# Side-chain replacements in a nanobody against GpW

The surface covered by this nanobody was a mostly helical patch of the GpW protein from Caulobacterales. One stretch offered small and nonpolar side chains and ended in a loop, while another combined isoleucines with charged residues.

Target sequence: MTEAELNAGIDALTAAIASGELKVSYAGRTVEYRSIDELIRARDVLRGDLGRLSSNGVQRSRIIKTTVLM

Starting nanobody: QVQLVESGGGSVQAGGSLRLSCAASGSISSFDFVGWFRQAPGKEREGVAALIVRYNDPYYADSVKGRFTVSLDNAKNTVYLQMNSLKPEDTALYYCAAVKRSSYGLLKPEGYAYWGQGTQVTVSA

Structure prediction before any mutation:
Amino acid sequence: MTEAELNAGIDALTAAIASGELKVSYAGRTVEYRSIDELIRARDVLRGDLGRLSSNGVQRSRIIKTTVLM
Amino acid sequence: QVQLVESGGGSVQAGGSLRLSCAASGSISSFDFVGWFRQAPGKEREGVAALIVRYNDPYYADSVKGRFTVSLDNAKNTVYLQMNSLKPEDTALYYCAAVKRSSYGLLKPEGYAYWGQGTQVTVSA
Repeated sequence: MTEAELNAGIDALTAAIASGELKVSYAGRTVEYRSIDELIRARDVLRGDLGRLSSNGVQRSRIIKTTVLM
Repeated sequence: QVQLVESGGGSVQAGGSLRLSCAASGSISSFDFVGWFRQAPGKEREGVAALIVRYNDPYYADSVKGRFTVSLDNAKNTVYLQMNSLKPEDTALYYCAAVKRSSYGLLKPEGYAYWGQGTQVTVSA
């Protein structure tokens, strides 16, 4: 993800953690989370990826939609 | 048994600053979330700022982002709300709240179980 996409995802997940909304959209994707804890963990991953981008880290973050769990 | 006691409210002119404190009589580290809420006359209680206690991870309402800062001092068992660039619309009764477990969002009052009595903040134009 680009720096802009990482920041948008962090912002979207931050809003979701505050509101309790578990369906979150960013970077052209929609992801349904199972709990507030999952939202928190997802944002921590993106924050880590953003930090690696700033310190010349390898970009490998992709948050994959898991909306059908049957 | 936990009691929450707010202090630091008062009157200030627009553009001014205040710092609110919320002292807990019990272990605040036993809670998942602690937060600040406010209620202006004729309005519903709304979330202002909150922390995930374990990680000291802050969350803010859009109306206060960049102006307010929530923080935790574990040694003093106290939560702070630093309010800068105050506006008349910030006038409200401010409450400290906490919860051990919640399935609600951090800024939703429905998710909180323990509440202080509130401290008044009044911002003059």

Numbering is sequential along each chain and follows no antibody scheme. All structures and binding effects here were computed, not measured. Each step was made on the best design so far, called the parent, and compared with it. The starting nanobody had no reliable modelled position on the target.

## Step 1: Y55R and S103G

The binder bearing Y55R and S103G was predicted to outperform the parent by far. It now settled on the target, where R55 in CDR2 formed a salt bridge with target D44, despite the like charge of nearby R43. G103 in CDR3 only grazed target I36. The charge pairing may have anchored the binder, though the replacements shared the credit. Both were carried forward.

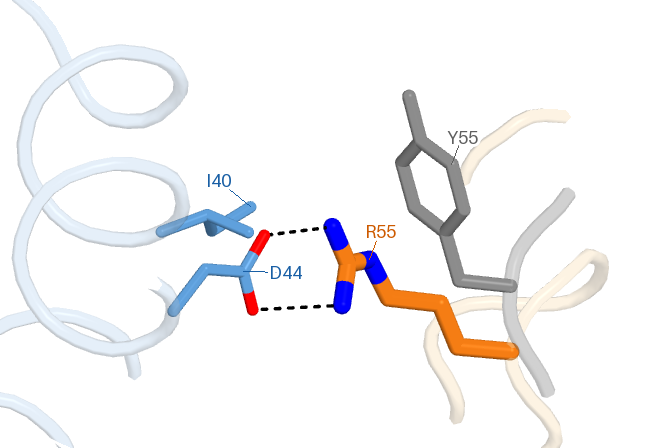
Y55R beside target I40 and D44, with the old side chain gray, the new one orange and target residues blue. Dashes in these pictures mark polar contacts in a single prediction; the text goes by what most predictions agree on, which may be fewer bonds.

## Step 2: Y104M and K108F

Y104M with K108F is worth a look, because the pair was predicted to impair binding severely. In the parent's CDR3, Y104 had brushed target I36 and K108 had rested against S19. The variant had no dependable placement, perhaps because an aromatic ring suited the polar serine less well than a flexible lysine.

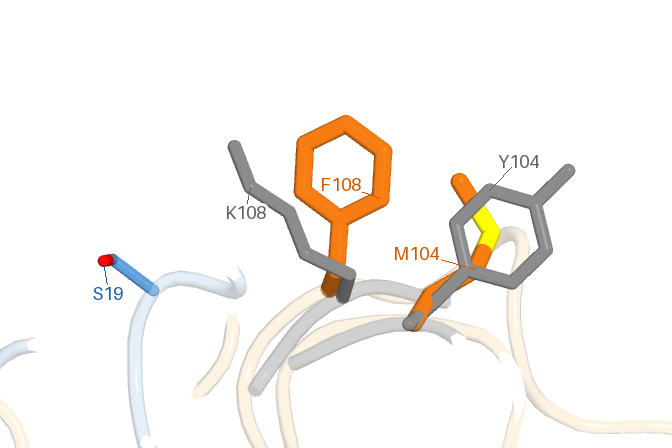
K108F and Y104M, with target S19.

## Step 3: R55E and S102G

Binding after R55E and S102G was predicted to be much weaker, with no clear docking position. Binder S102 had made no lasting target contact. The likelier cause was the charge reversal at 55, which would set an acid against target D44 in place of the salt bridge.

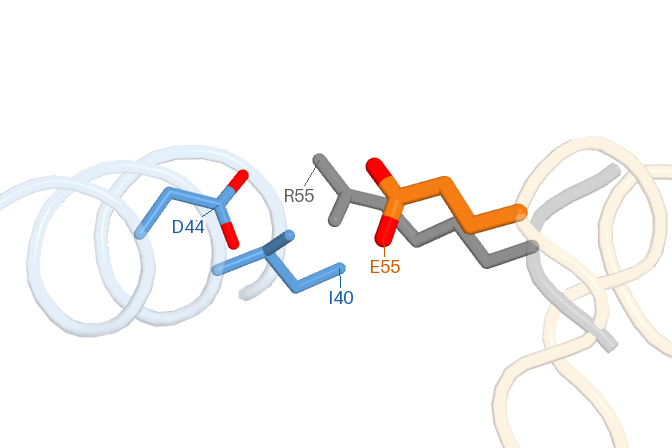
R55E, with target I40 and D44.

## Step 4: R55Y and L106I

Probably, R55Y and L106I left the binder holding the target far less tightly, and the model could no longer place it. Tyrosine could not supply the charge that paired with target D44. Binder L106 had packed against target I17 and made backbone hydrogen bonds with I17 and A18, an arrangement that isoleucine's branch near the backbone might have disturbed.

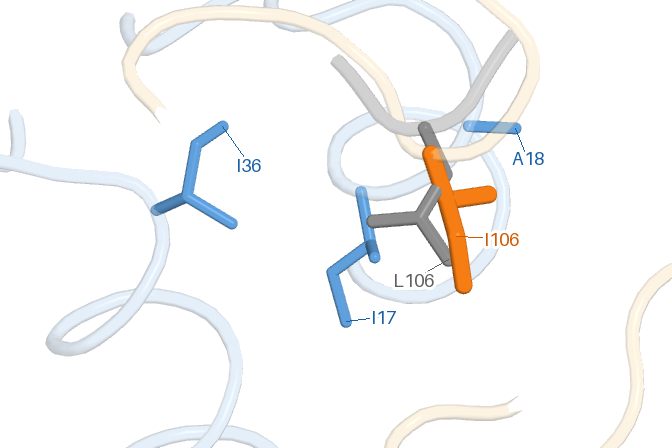
L106I, with target I17, A18 and I36.

## Step 5: R55S and S102W

The binder bearing R55S and S102W was predicted to underperform the parent badly and lacked a settled position. Serine was too short and uncharged to reproduce the bridge to target D44. Tryptophan added bulk at a CDR3 position with no steady contact, and either change could have contributed.

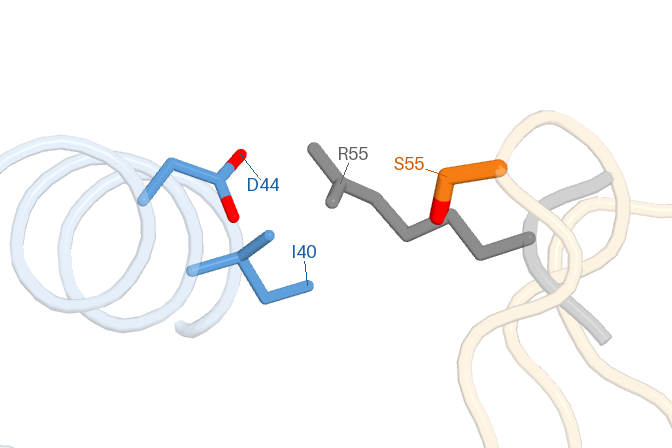
R55S, with target I40 and D44.

## Step 6: G105A and K108L

G105A with K108L merits attention because it greatly impaired predicted binding, leaving the docking uncertain. Binder G105 had lightly touched target I17 through G20 and I36, so even a methyl group may have crowded this spot. The lysine that lay against target S19 was removed too.

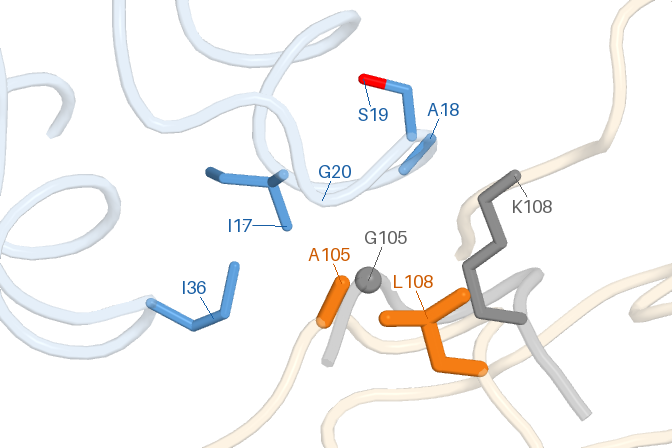
G105A and K108L, with target I17, A18, S19, G20 and I36.

## Step 7: G103R and Y104E

Binding after G103R and Y104E was predicted to be about the same. Both binder positions merely skimmed target I36, before and after. Such marginal contact probably explained their tolerance of charged side chains. The parent was retained.

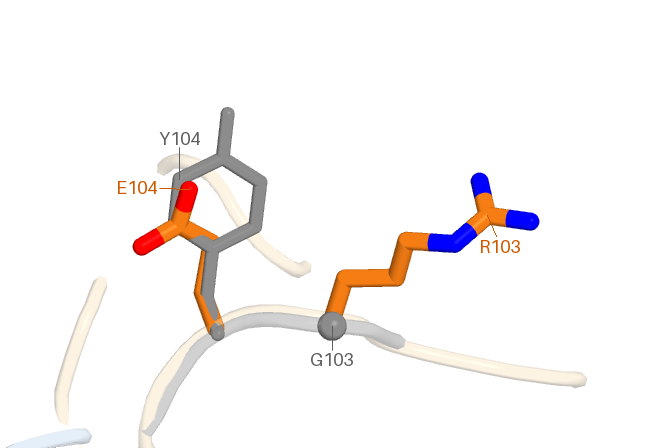
Y104E and G103R, with no target residue close enough to be drawn.

## Step 8: Y59W and G105W

In the model, Y59W and G105W left the binder binding far less tightly, without a credible placement. Y59 in CDR2 had packed against target T14, I17 and A18 and hydrogen-bonded to R43. Tryptophan enlarged this ring and removed its hydroxyl, while a second tryptophan at 105 probably lacked room.

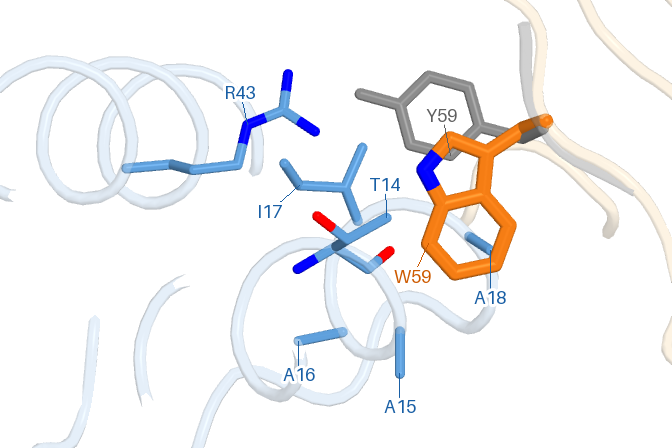
Y59W laid onto the parent's pose, with target T14 through A18 and R43.

## Step 9: Y104W and G105S

The binder bearing Y104W and G105S was predicted to fall far short of the parent, and its position became uncertain. Since binder position 104 only grazed target I36 and had accepted glutamate, the side chain added at 105, beside target I17 through G20, was the stronger suspect.

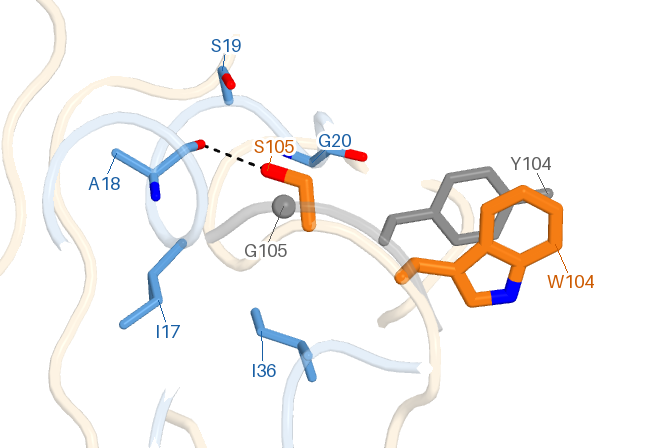
G105S and Y104W, with target I17, A18, S19, G20 and I36.

## Step 10: F33Y and D57L

F33Y with D57L is instructive because it sharply impaired computed binding, and no reliable complex emerged. D57 in CDR2 had formed a salt bridge with target R43, which leucine could not make. F33 in CDR1 gained a hydroxyl near the nonpolar target I36, another possible cost.

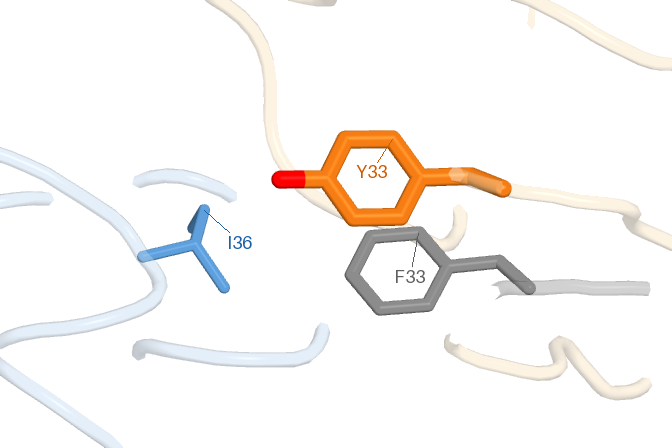
F33Y, with target I36.

## Step 11: S102G and Y104R

Binding after S102G and Y104R was predicted to be stronger. Binder position 102 still made no steady contact, and R104 brushed target I36 as tyrosine had. Elsewhere, binder Y59 stopped packing against target A18, and L106 against I17. The contacts did not explain the gain. Both replacements passed into the new parent.

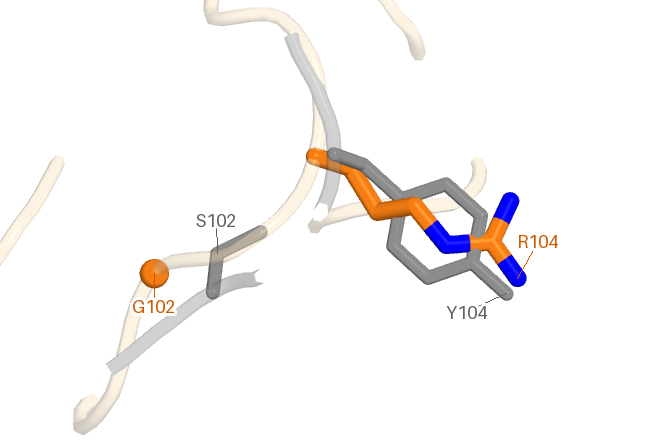
Y104R and S102G, with no target residue close enough to be drawn.

## Step 12: I52F and G105T

According to the prediction, I52F and G105T left the binder gripping much less tightly, with no defined position. I52 in CDR2 had packed against target I40, where a phenyl ring may have fitted poorly. Threonine also put a branched side chain at 105, close to target I17 through G20.

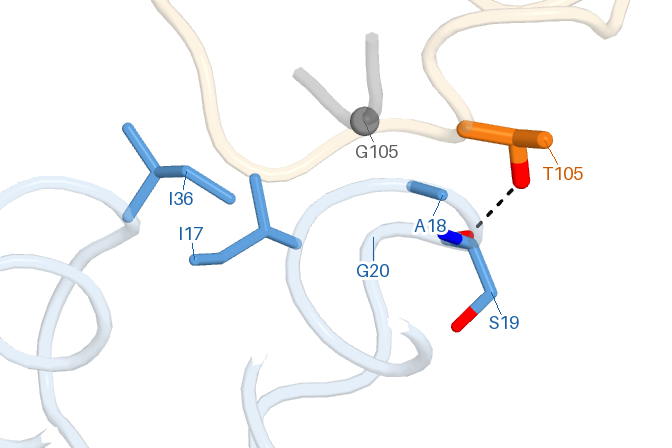
G105T, with target I17, A18, S19, G20 and I36.

## Step 13: G105R

The binder bearing G105R was predicted to underperform the parent by a wide margin and could not be docked reliably. This lone replacement showed that a change at 105 was enough. Glycine's light contacts with target I17 through G20 and I36 probably reflected a close approach, or a backbone shape, that a side chain would spoil.

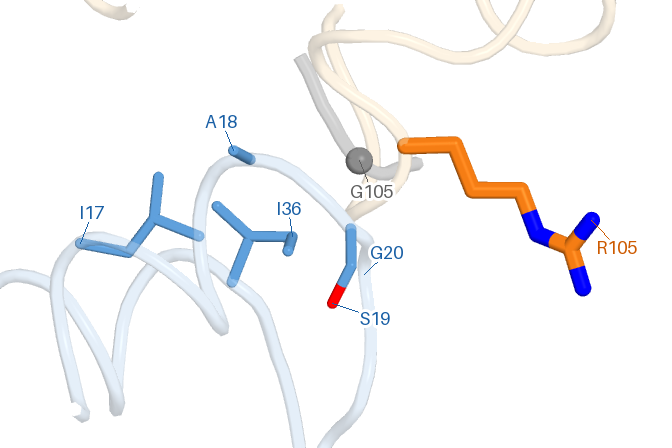
G105R laid onto the parent's pose, with target I17, A18, S19, G20 and I36.

## Step 14: F33L and Y59R

F33L with Y59R deserves a look because it heavily impaired predicted binding and left the placement unresolved. Binder Y59 had packed against target T14, I17 and R43, hydrogen-bonding to the last. Arginine would bring a like charge toward R43, while leucine at 33 removed the ring bordering target I36.

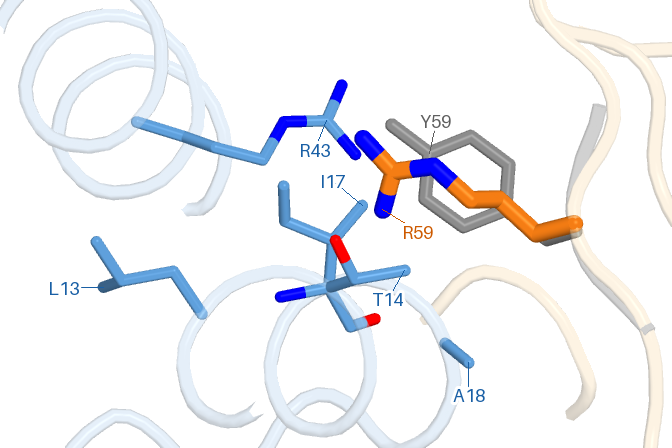
Y59R laid onto the parent's pose, with target L13, T14, I17, A18 and R43.

## Step 15: D57L and G105S

Binding after D57L and G105S was computed to be much weaker, with no convincing docked arrangement. The binder lost its salt bridge to target R43 and its glycine beside I17 through G20. Each replacement had appeared in an earlier losing pair, but their costs could not be separated.

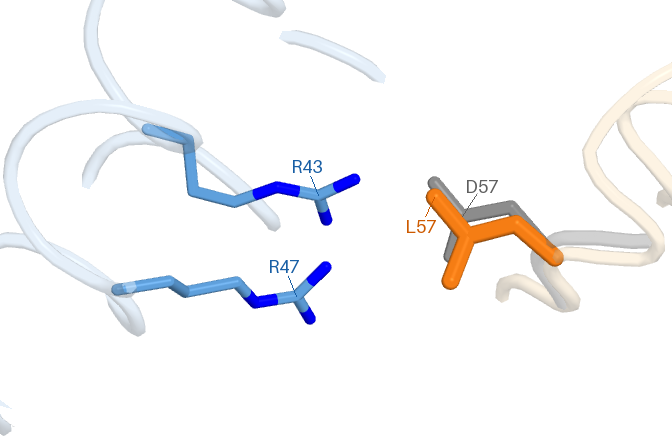
D57L laid onto the parent's pose, with target R43 and R47.

## Step 16: R55Y and L107F

R55Y and L107F probably left the binder attached far less tightly, as the model found no firm position for it. Binder R55 had packed against target I40 as well as pairing with D44. L107 had packed against target A18 and made a backbone hydrogen bond with it, which a bulkier ring might have strained.

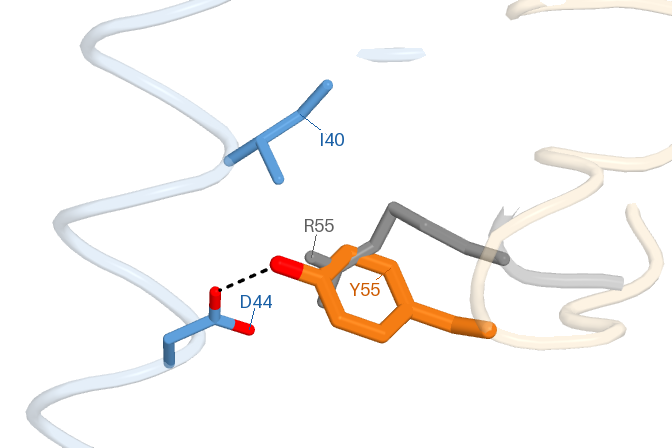
R55Y, with target I40 and D44.

## Step 17: R55T

The binder bearing R55T was predicted to underperform the parent, though it remained docked. T55 made no steady contact, giving up both target I40 and D44. Binder D57 gained a salt bridge with target R47 but also approached the like-charged D44. Arginine's reach and charge therefore seemed valuable, though not essential for docking.

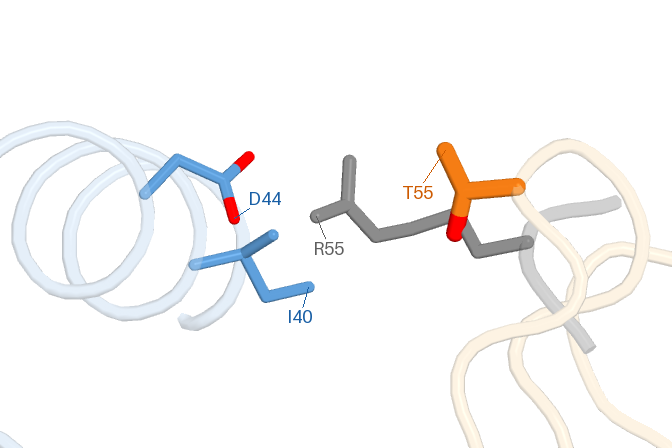
R55T, with target I40 and D44.

## Step 18: Y59L

Y59L is worth a look, because it was predicted to improve binding greatly. Leucine gave up tyrosine's contacts with target T14 and R43, including the hydrogen bond, and packed against I17 and A18. Binder F33 now packed against target I36 and I40, and R55 no longer lay close to R43, although D57 neared D44. A compact nonpolar side chain apparently let the surfaces fit better. Y59L was carried forward.

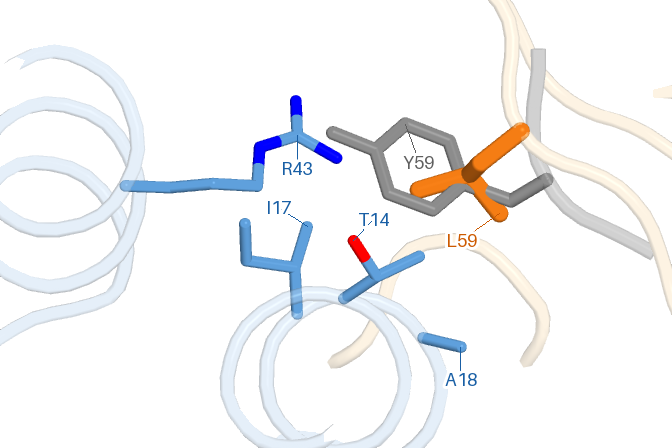
Y59L, with target T14, I17, A18 and R43.

## Step 19: A113D

Binding after A113D was predicted to be essentially unchanged. Neither alanine nor aspartate at this CDR3 position made a steady target contact, so the added charge presumably had little to act on. The parent was retained.

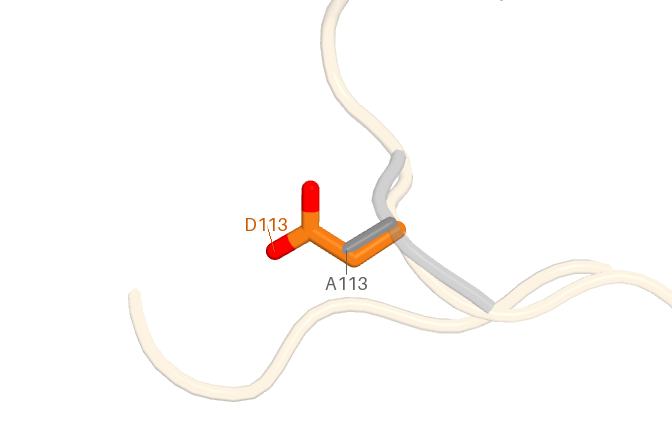
A113D, with no target residue close enough to be drawn.

## The design with Y55R, Y59L, S102G, S103G and Y104R

The best design came from step 18. It had a confidently modelled interface and was predicted to bind far better than the starting nanobody.

Final nanobody: QVQLVESGGGSVQAGGSLRLSCAASGSISSFDFVGWFRQAPGKEREGVAALIVRRNDPLYADSVKGRFTVSLDNAKNTVYLQMNSLKPEDTALYYCAAVKRGGRGLLKPEGYAYWGQGTQVTVSA

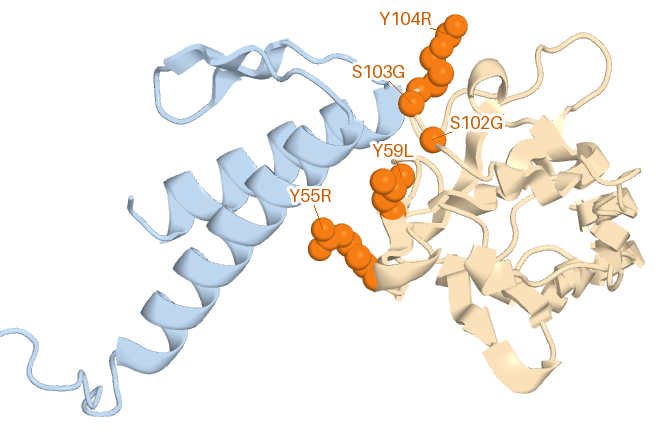
The final complex, with the target pale blue, the binder pale orange and side chains that differ from the start as orange spheres.

## What the target wanted

The predictions favored nonpolar packing with matched charges alongside. Binder F33 covered target I36 and I40, I52 met I40, and leucine served better than tyrosine at 59, against I17 and A18. A long positive side chain at 55 reached over target I40 to D44, while an acid at 57 paired with R43 and R47.

In CDR3, the favored arrangement was glycine at 105, followed by L106 and L107 making backbone hydrogen bonds to the target's I17 and A18 segment, and K108 against target S19. Positions 102 to 104 and 113 contacted the target little and accepted some changes.

The predictions argued against shortening or neutralizing R55 and against any side chain at 105, where every variant fared far worse. Changes at 33, 52, 57 and 106 to 108, and tryptophan or arginine at 59, also looked risky, but were tried only alongside other replacements.